# Shaping an antibody against a TRASH domain-containing protein

The target is a TRASH domain-containing protein from Desulfuromonadales, possibly just one domain of it: MRFLQFLLLFWVFYALVKLLRGSTKRRSPKPEPEKTEAGEEMIQDPQCGTYVPRSLAVELVTDGRTYHFCSEKCRDAFRDSH

The starting antibody Fv, with VH and VL each numbered sequentially: VH: QVQLQHSGGGLEQPGGSLRISCAASGFTVSNSNMSWVRQAPGKGLQWVSTILASYGNTHYADSVRGRFTVSRDTSKNMVYLQMNSLRVEDTALYYCVKFTLHLDFWGQGTLVTVSS VL: DIQMTQSPATLSVSPGETVTLSCRASQSVQDFLAWYRHKAGQAPMILVSGATTRASGAPARFSGSGYGTEFTLTITSLQSEDFAVYYCLQHLGGRSTFGQGTKVEVK

Folding the sequences together gives this model.
Amino acid sequence: MRFLQFLLLFWVFYALVKLLRGSTKRRSPKPEPEKTEAGEEMIQDPQCGTYVPRSLAVELVTDGRTYHFCSEKCRDAFRDSH
Amino acid sequence: QVQLQHSGGGLEQPGGSLRISCAASGFTVSNSNMSWVRQAPGKGLQWVSTILASYGNTHYADSVRGRFTVSRDTSKNMVYLQMNSLRVEDTALYYCVKFTLHLDFWGQGTLVTVSS
Amino acid sequence: DIQMTQSPATLSVSPGETVTLSCRASQSVQDFLAWYRHKAGQAPMILVSGATTRASGAPARFSGSGYGTEFTLTITSLQSEDFAVYYCLQHLGGRSTFGQGTKVEVK
Repeated sequence: MRFLQFLLLFWVFYALVKLLRGSTKRRSPKPEPEKTEAGEEMIQDPQCGTYVPRSLAVELVTDGRTYHFCSEKCRDAFRDSH
Repeated sequence: QVQLQHSGGGLEQPGGSLRISCAASGFTVSNSNMSWVRQAPGKGLQWVSTILASYGNTHYADSVRGRFTVSRDTSKNMVYLQMNSLRVEDTALYYCVKFTLHLDFWGQGTLVTVSS
Repeated sequence: DIQMTQSPATLSVSPGETVTLSCRASQSVQDFLAWYRHKAGQAPMILVSGATTRASGAPARFSGSGYGTEFTLTITSLQSEDFAVYYCLQHLGGRSTFGQGTKVEVK
């Protein structure tokens, strides 16, 4: 249940940002960059598509590759379907 | 061996509805990302929709969002695409695809024609 | 959505030639990139998965390279069945996008 709440929170946050940009128009072409706490890039979970900060990502190392996930459930689903 | 068998294609009018189906064998549909891909006459391949292996999360191309619904029935090992509010531009050969990191399997396709 | 741009749109070549096809993504797709050959009247055939891995059953003359946003497919010594349309597909995160295709035709 908790990881589903994380996924929901990320999607709600993303949808909220898109909505605010569409309804609160300043006519500025330069949105403020999303600031991570450590200047950290957001990386996309290859299973569900959610963006997650690298420091919060769950990792899987397989076949000499490192994959990043929003949750252990996405990592496990990826591993089991591949 | 993996097989994907299509059914449910045909002719519809604009604004109509149609459900196309994909029967899978050789694997369980809920263990794979399953996708619908289409090709309109004289056009390239276009991804339409995916239902993910894990929790069955669904994704849609912008051109079909709100009109098409992908679903699956694990007990029958079927994947469905419900197509509502059909438009002429939805006319295409529709493929069901078992999509994994290293392997693809494509059905033979089913034709959907939308015309007056 | 991630846009995939293929180049060139059309390539006129002779059998036996070596060709390189390009695919560019509007944002990183990591290595979640596949290449397909599509001959008229047949289902698309996967040639490369994971950007660089030749698919099972794909002829050895096909090779892929790239990561992130820039990808190439190389076909050495073109055969008659290679005159077809080629697509790249990104499939990162459950959403997928095909490139518009590159047509390889006989000169």

All structures and binding changes here are computed predictions, not measurements.

## The CDR loops of both chains

Step 1. VL Q30E adds a negative charge to CDR-L1. The starting design has no reliable pose, so the glutamine's contacts are unknown. Does the variant lose affinity?

Result: Yes, predicted affinity falls. The pose remains uncertain and offers no explanation, and the starting design stays the running best.

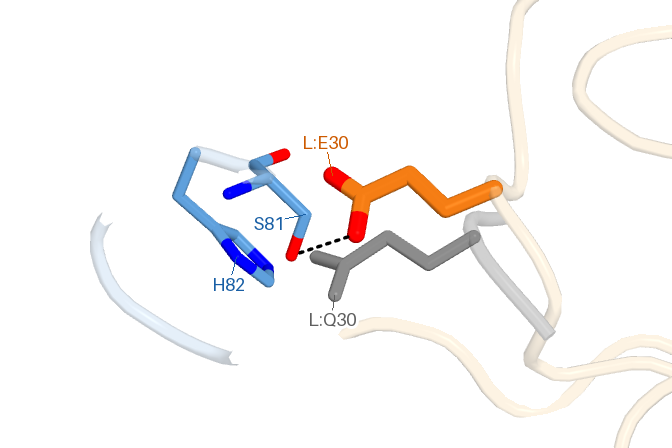
VL Q30E near target S81 and H82, with the old binder overlaid on the new pose, the old side chain gray, the new one orange and the target blue. Only one of the repeated predictions is pictured each time, with dashes for its possible hydrogen bonds; some don't hold up in repeat predictions, and the text doesn't count them.

Step 2. VH T100Y puts an aromatic ring in CDR-H3, and VL L92T puts a small polar residue in CDR-L3. Neither old residue has known contacts. What does the pair do to the interaction?

Result: It loosens the modelled interaction and is dropped. There is still no dependable pose to interpret.

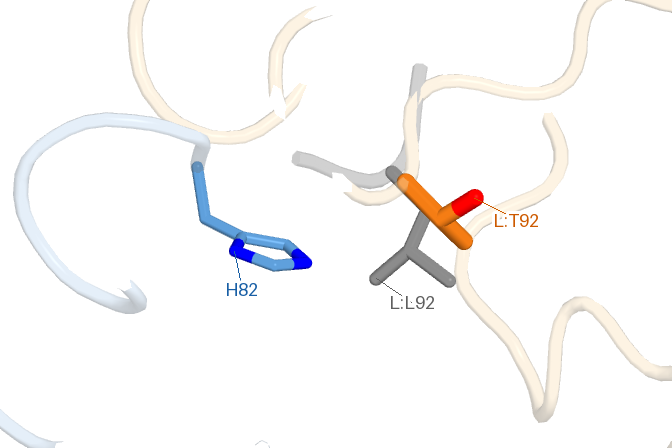
VL L92T near target H82, with the old binder overlaid on the new pose.

Step 3. VH S54W enlarges a CDR-H2 side chain, and VL L92I shifts a branch closer to the backbone. The old contacts are again unknown. How does this compare with the running best?

Result: It probably binds better in the prediction, and both edits are kept. A definite pose emerges. VH W54 lies against target helix residues A77 and D80 and hydrogen-bonds to the A77 backbone, while VL I92 rests on target Q44 and P46. Burying nonpolar surface at separate sites may anchor the antibody, though neither edit can claim the credit alone.

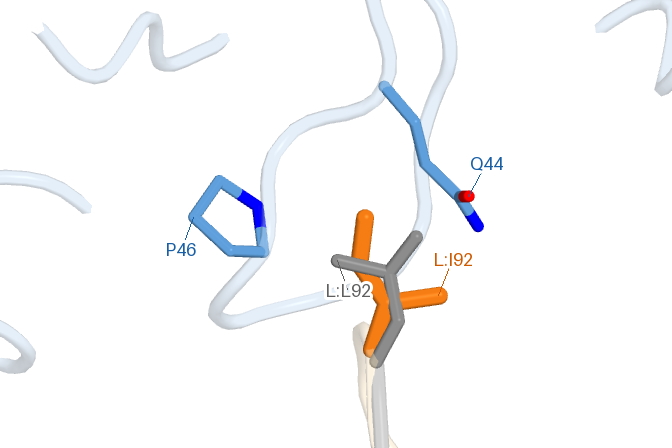
VL L92I beside target Q44 and P46.

## CDR-H3 and the target's D63 loop

Step 4. VH H102K replaces a histidine that touches and hydrogen-bonds to target D63. Is it true that this variant binds more poorly?

Result: No, it is predicted to bind more strongly and becomes the running best. VH K102 forms a salt bridge with target D63, probably because lysine, unlike histidine, is reliably positive. Elsewhere, VH N33 and W54 gain hydrogen bonds to target S81 and D80, respectively.

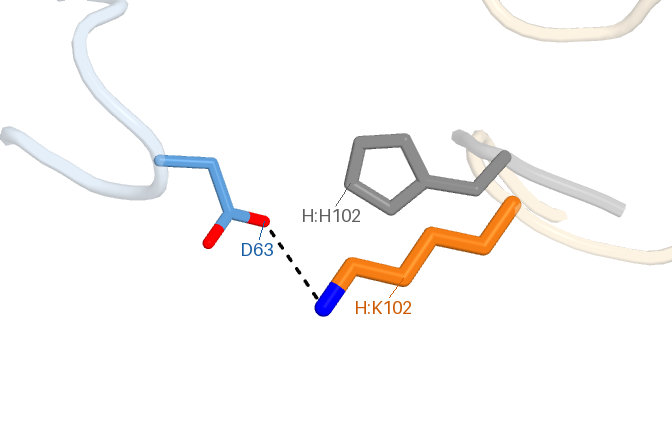
VH H102K beside target D63.

## CDR-L1 and CDR-L3

Step 5. VL F32L removes a ring that sits against target P46, Y67 and F78. VL G93S adds a side chain where the backbone hydrogen-bonds to that of target P46. Does the binder hold on any differently?

Result: Yes, its predicted hold is far weaker, and both edits are discarded. VL S93 keeps the backbone bond, but VL L32 no longer reaches target Y67. Hydrogen bonds from VH N33 to target S81 and VL Q27 to target Y51 also vanish. Leucine may fill this aromatic patch poorly, or serine may strain the loop.

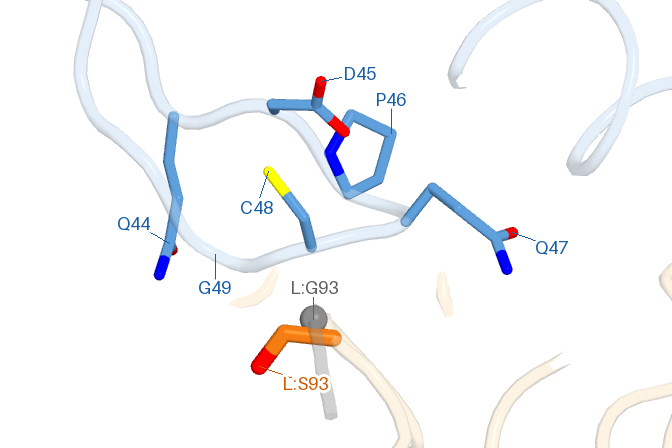
VL G93S beside target residues Q44 through G49.

Step 6. VL D31Y replaces an aspartate that lies against target strand residues R65 and Y67, making a salt bridge to the first and a hydrogen bond to the second. VL I92F enlarges the residue on target Q44 and P46. Is binding more or less avid?

Result: Far less avid, the model suggests, so neither edit stays. The antibody can no longer be placed reliably. Losing the charge pair and crowding the proline are both plausible causes.

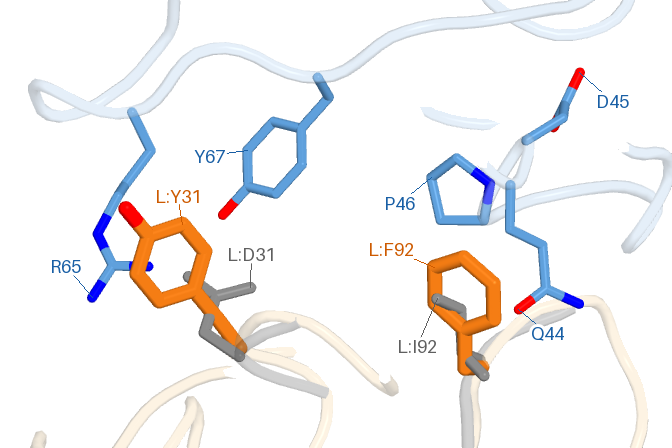
VL D31Y and I92F overlaid on the earlier pose, near target Q44, P46, R65 and Y67.

## CDR-H1 and CDR-H2

Step 7. VH N31K changes a residue whose backbone hydrogen-bonds to that of target S81, and VH Y55G removes a ring resting on target K73. Does this variant lose affinity?

Result: No, it gains predicted affinity, and both edits carry forward. VH K31 keeps the backbone bond, while VH G55 makes no lasting contact. Lysine may benefit from the nearby negative charge of target D80, or glycine may help neighbouring VH W54 settle.

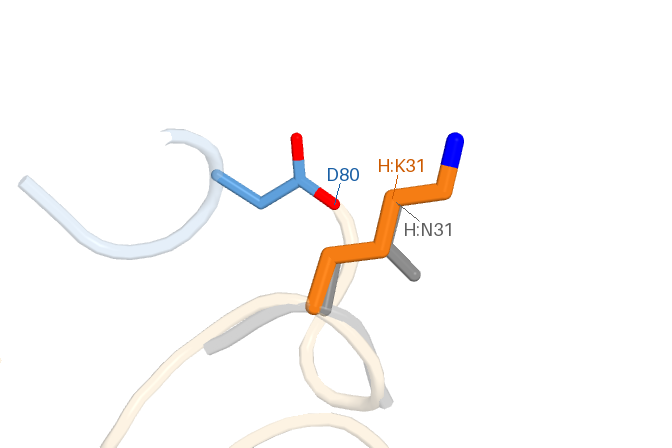
VH N31K near target D80, with the old binder overlaid on the new pose.

## Around target P46 and H82

Step 8. VL I92R puts a charge on the residue touching target Q44 and P46. VL G93W adds bulk at the backbone bond to P46. What happens to the interaction?

Result: It loosens greatly in the prediction, and the running best stands. No trustworthy pose remains, perhaps because such large side chains prevent the backbones from approaching each other.

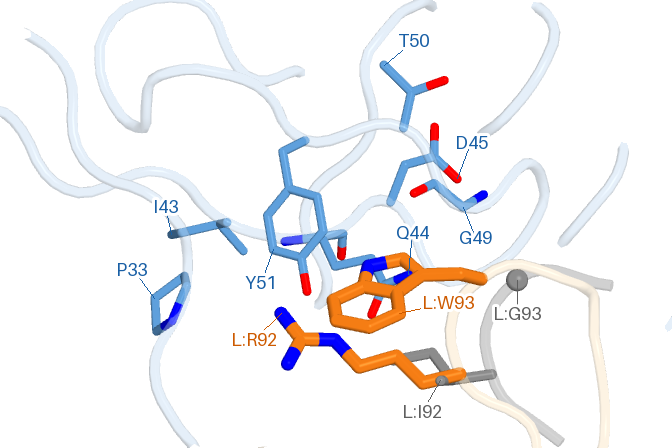
VL I92R and G93W overlaid on the earlier pose, near target I43, Q44, D45 and Y51.

Step 9. VH T100G removes a CDR-H3 side chain that leans on H82, the target's last residue. How does it measure up to the running best?

Result: Predicted binding is about the same, so the edit is not adopted. Glycine only grazes target H82, but VH N33 and K98 gain hydrogen bonds to target S81, which may offset the lost packing.

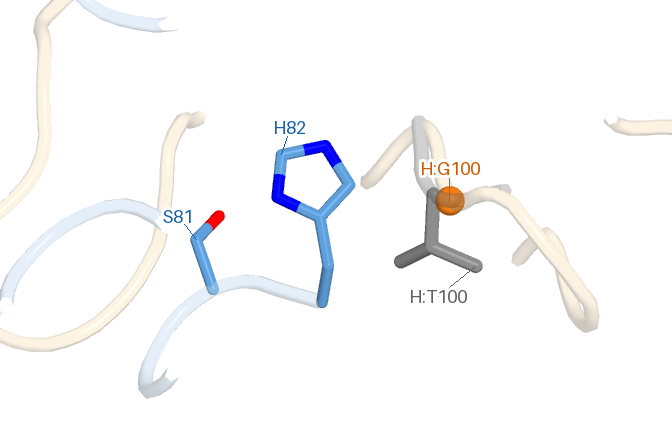
VH T100G beside target S81 and H82.

## The VL loops and the target's strands

Step 10. VL Q27V replaces a glutamine hydrogen-bonded to target Y51, and VL I92L restores the original leucine against target Q44 and P46. Would a colleague be right to expect poorer binding?

Result: Yes, computed binding is much poorer, and the pair is rejected. VL L92 touches the same residues, but valine cannot make the hydrogen bond, and VL D31 loses its packing against target Y67. The missing bond may be responsible, or leucine's different branching may shift the fit.

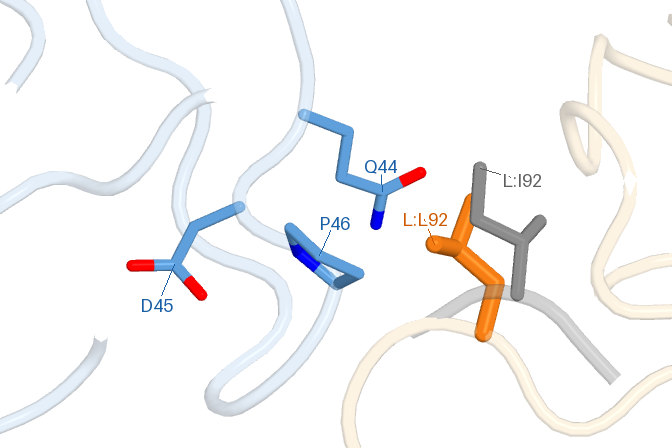
VL I92L beside target Q44, D45 and P46.

Step 11. VH A53G trims a residue that brushes target Q47, A77 and S81. VL T52N alters a CDR-L2 hydrogen-bond partner of target R65, and VL I92D makes the residue on target Q44 and P46 acidic. Does the binder's grip change?

Result: Yes, the modelled grip weakens sharply, and none of the edits is kept. The pose becomes uncertain. Burying a carboxylate against proline would probably be costly, but the other edits could also contribute.

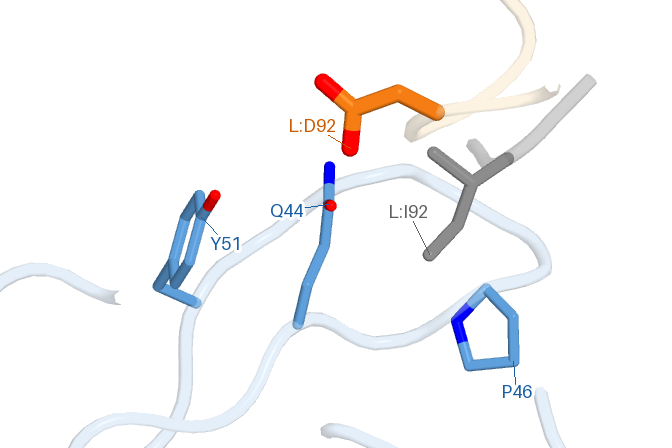
VL I92D overlaid on the earlier pose, near target Q44, P46 and Y51.

## The VH loops and the target's C-terminal helix

Step 12. VH T28S and S30R change CDR-H1 residues with no persistent target contact. VH F99I replaces a CDR-H3 ring that skims target S81 and H82. Does the antibody bind more or less avidly?

Result: More avidly, by prediction, and all three edits join the running best. None of the new residues consistently touches the target, so the contacts do not explain the gain.

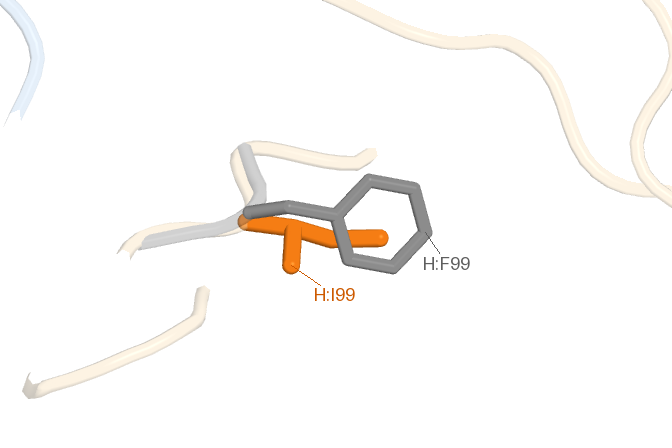
VH F99I, with no target residue close enough to draw.

Step 13. VH S32L enlarges a serine lightly touching target S81, and VH T100S takes a methyl group off the residue against target H82. Is affinity lost?

Result: Yes, predicted affinity drops, and the edits are set aside. Yet VH L32 now presses on target S81, VH S100 still meets target H82, and VH N33 gains a backbone hydrogen bond to target S81. These contacts leave the loss unexplained, a reminder that extra contact need not mean a better fit.

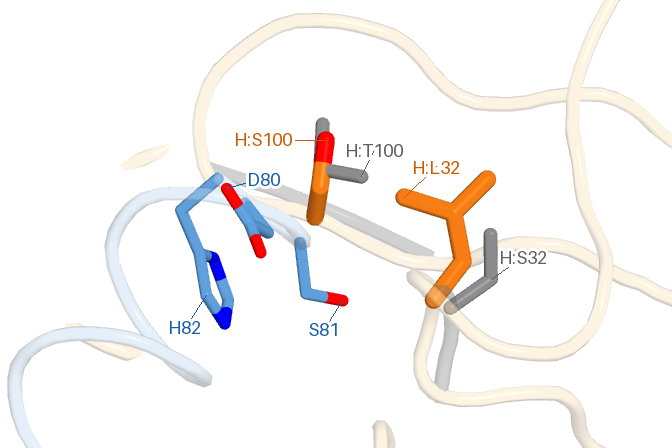
VH S32L and T100S beside target D80, S81 and H82.

Step 14. VH K31P replaces a lysine now just grazing target D80 and S81, and VH S32D puts an acid in place of the serine that brushes target S81. What does this do to the interaction?

Result: The predicted interaction becomes far looser, and the running best is unchanged. No clear pose survives. Proline may distort CDR-H1, and trading positive charge for negative may repel target D80.

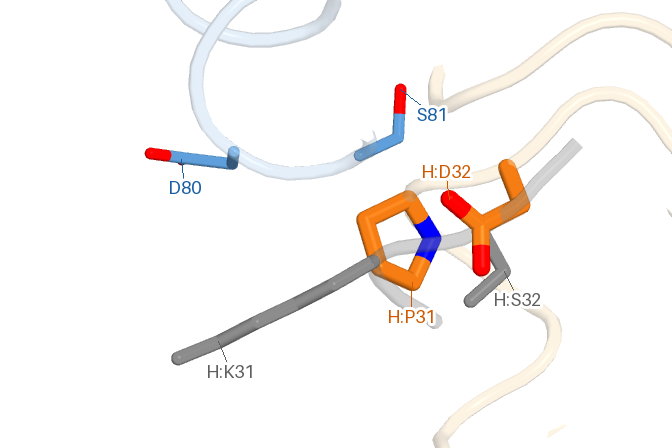
VH K31P and S32D near target D80 and S81.

Step 15. VH K98R swaps a basic residue that has no stable target contact, and VH T100G again removes the side chain on target H82. How does the pair compare with the running best?

Result: It probably outperforms it in predicted binding, and both edits are kept. VH R98 makes no regular contact, and VH G100 only brushes target S81 and H82. However, VH L103 now settles against both, and VH K31 against target D80, while VH L101 leaves target Y67 and F78. CDR-H3 seems to rearrange. Since T100G alone was neutral in an earlier design, the gain may depend on the arginine or on the edits adopted in between.

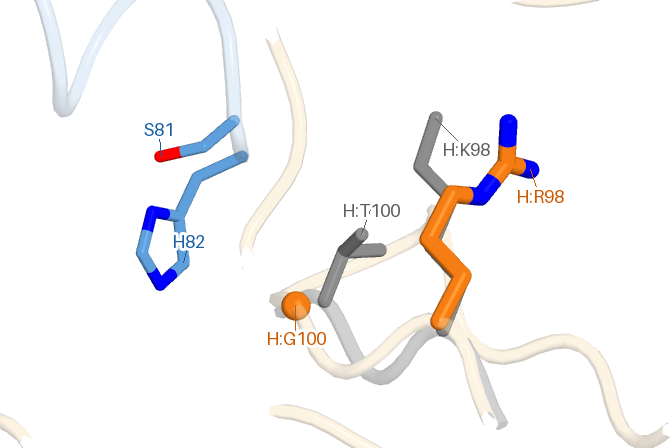
VH K98R and T100G near target S81 and H82.

## The whole interface

The design from step 15 is the overall best, predicted to bind far better than the start and with a confidently modelled interface: VH: QVQLQHSGGGLEQPGGSLRISCAASGFSVRKSNMSWVRQAPGKGLQWVSTILAWGGNTHYADSVRGRFTVSRDTSKNMVYLQMNSLRVEDTALYYCVRIGLKLDFWGQGTLVTVSS VL: DIQMTQSPATLSVSPGETVTLSCRASQSVQDFLAWYRHKAGQAPMILVSGATTRASGAPARFSGSGYGTEFTLTITSLQSEDFAVYYCLQHIGGRSTFGQGTKVEVK

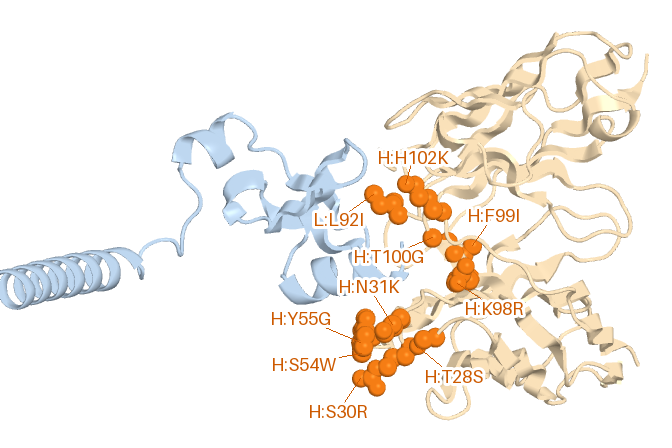
The final complex, with the target pale blue, the binder pale orange and side chains that differ from the start as orange spheres.

On the VL side, the predictions favor an acid at position 31 for target R65 and Y67, and an aromatic ring at 32 for target P46, Y67 and F78. They also favor isoleucine at VL 92 against target Q44 and P46, with glycine at VL 93 where the backbones meet. VL Q27 and Q30 supply hydrogen bonds to target Y51 and the Q44 backbone. Most of these preferences are inferred from combined edits.

On the VH side, the clearest preference is lysine at 102 opposite target D63, the only gain traced to a single edit. The target's C-terminal end is covered by the large aromatic VH W54, the long VH K31 side chain and the nonpolar VH L101 and L103. Polar VH N33 hydrogen-bonds to target Q47 and S81.

The predictions disfavor variants that put bulk or charge at VL 92 and 93, remove the polar groups at VL 27 and 31 or the ring at VL 32, or bring proline and an acid into CDR-H1 near target D80.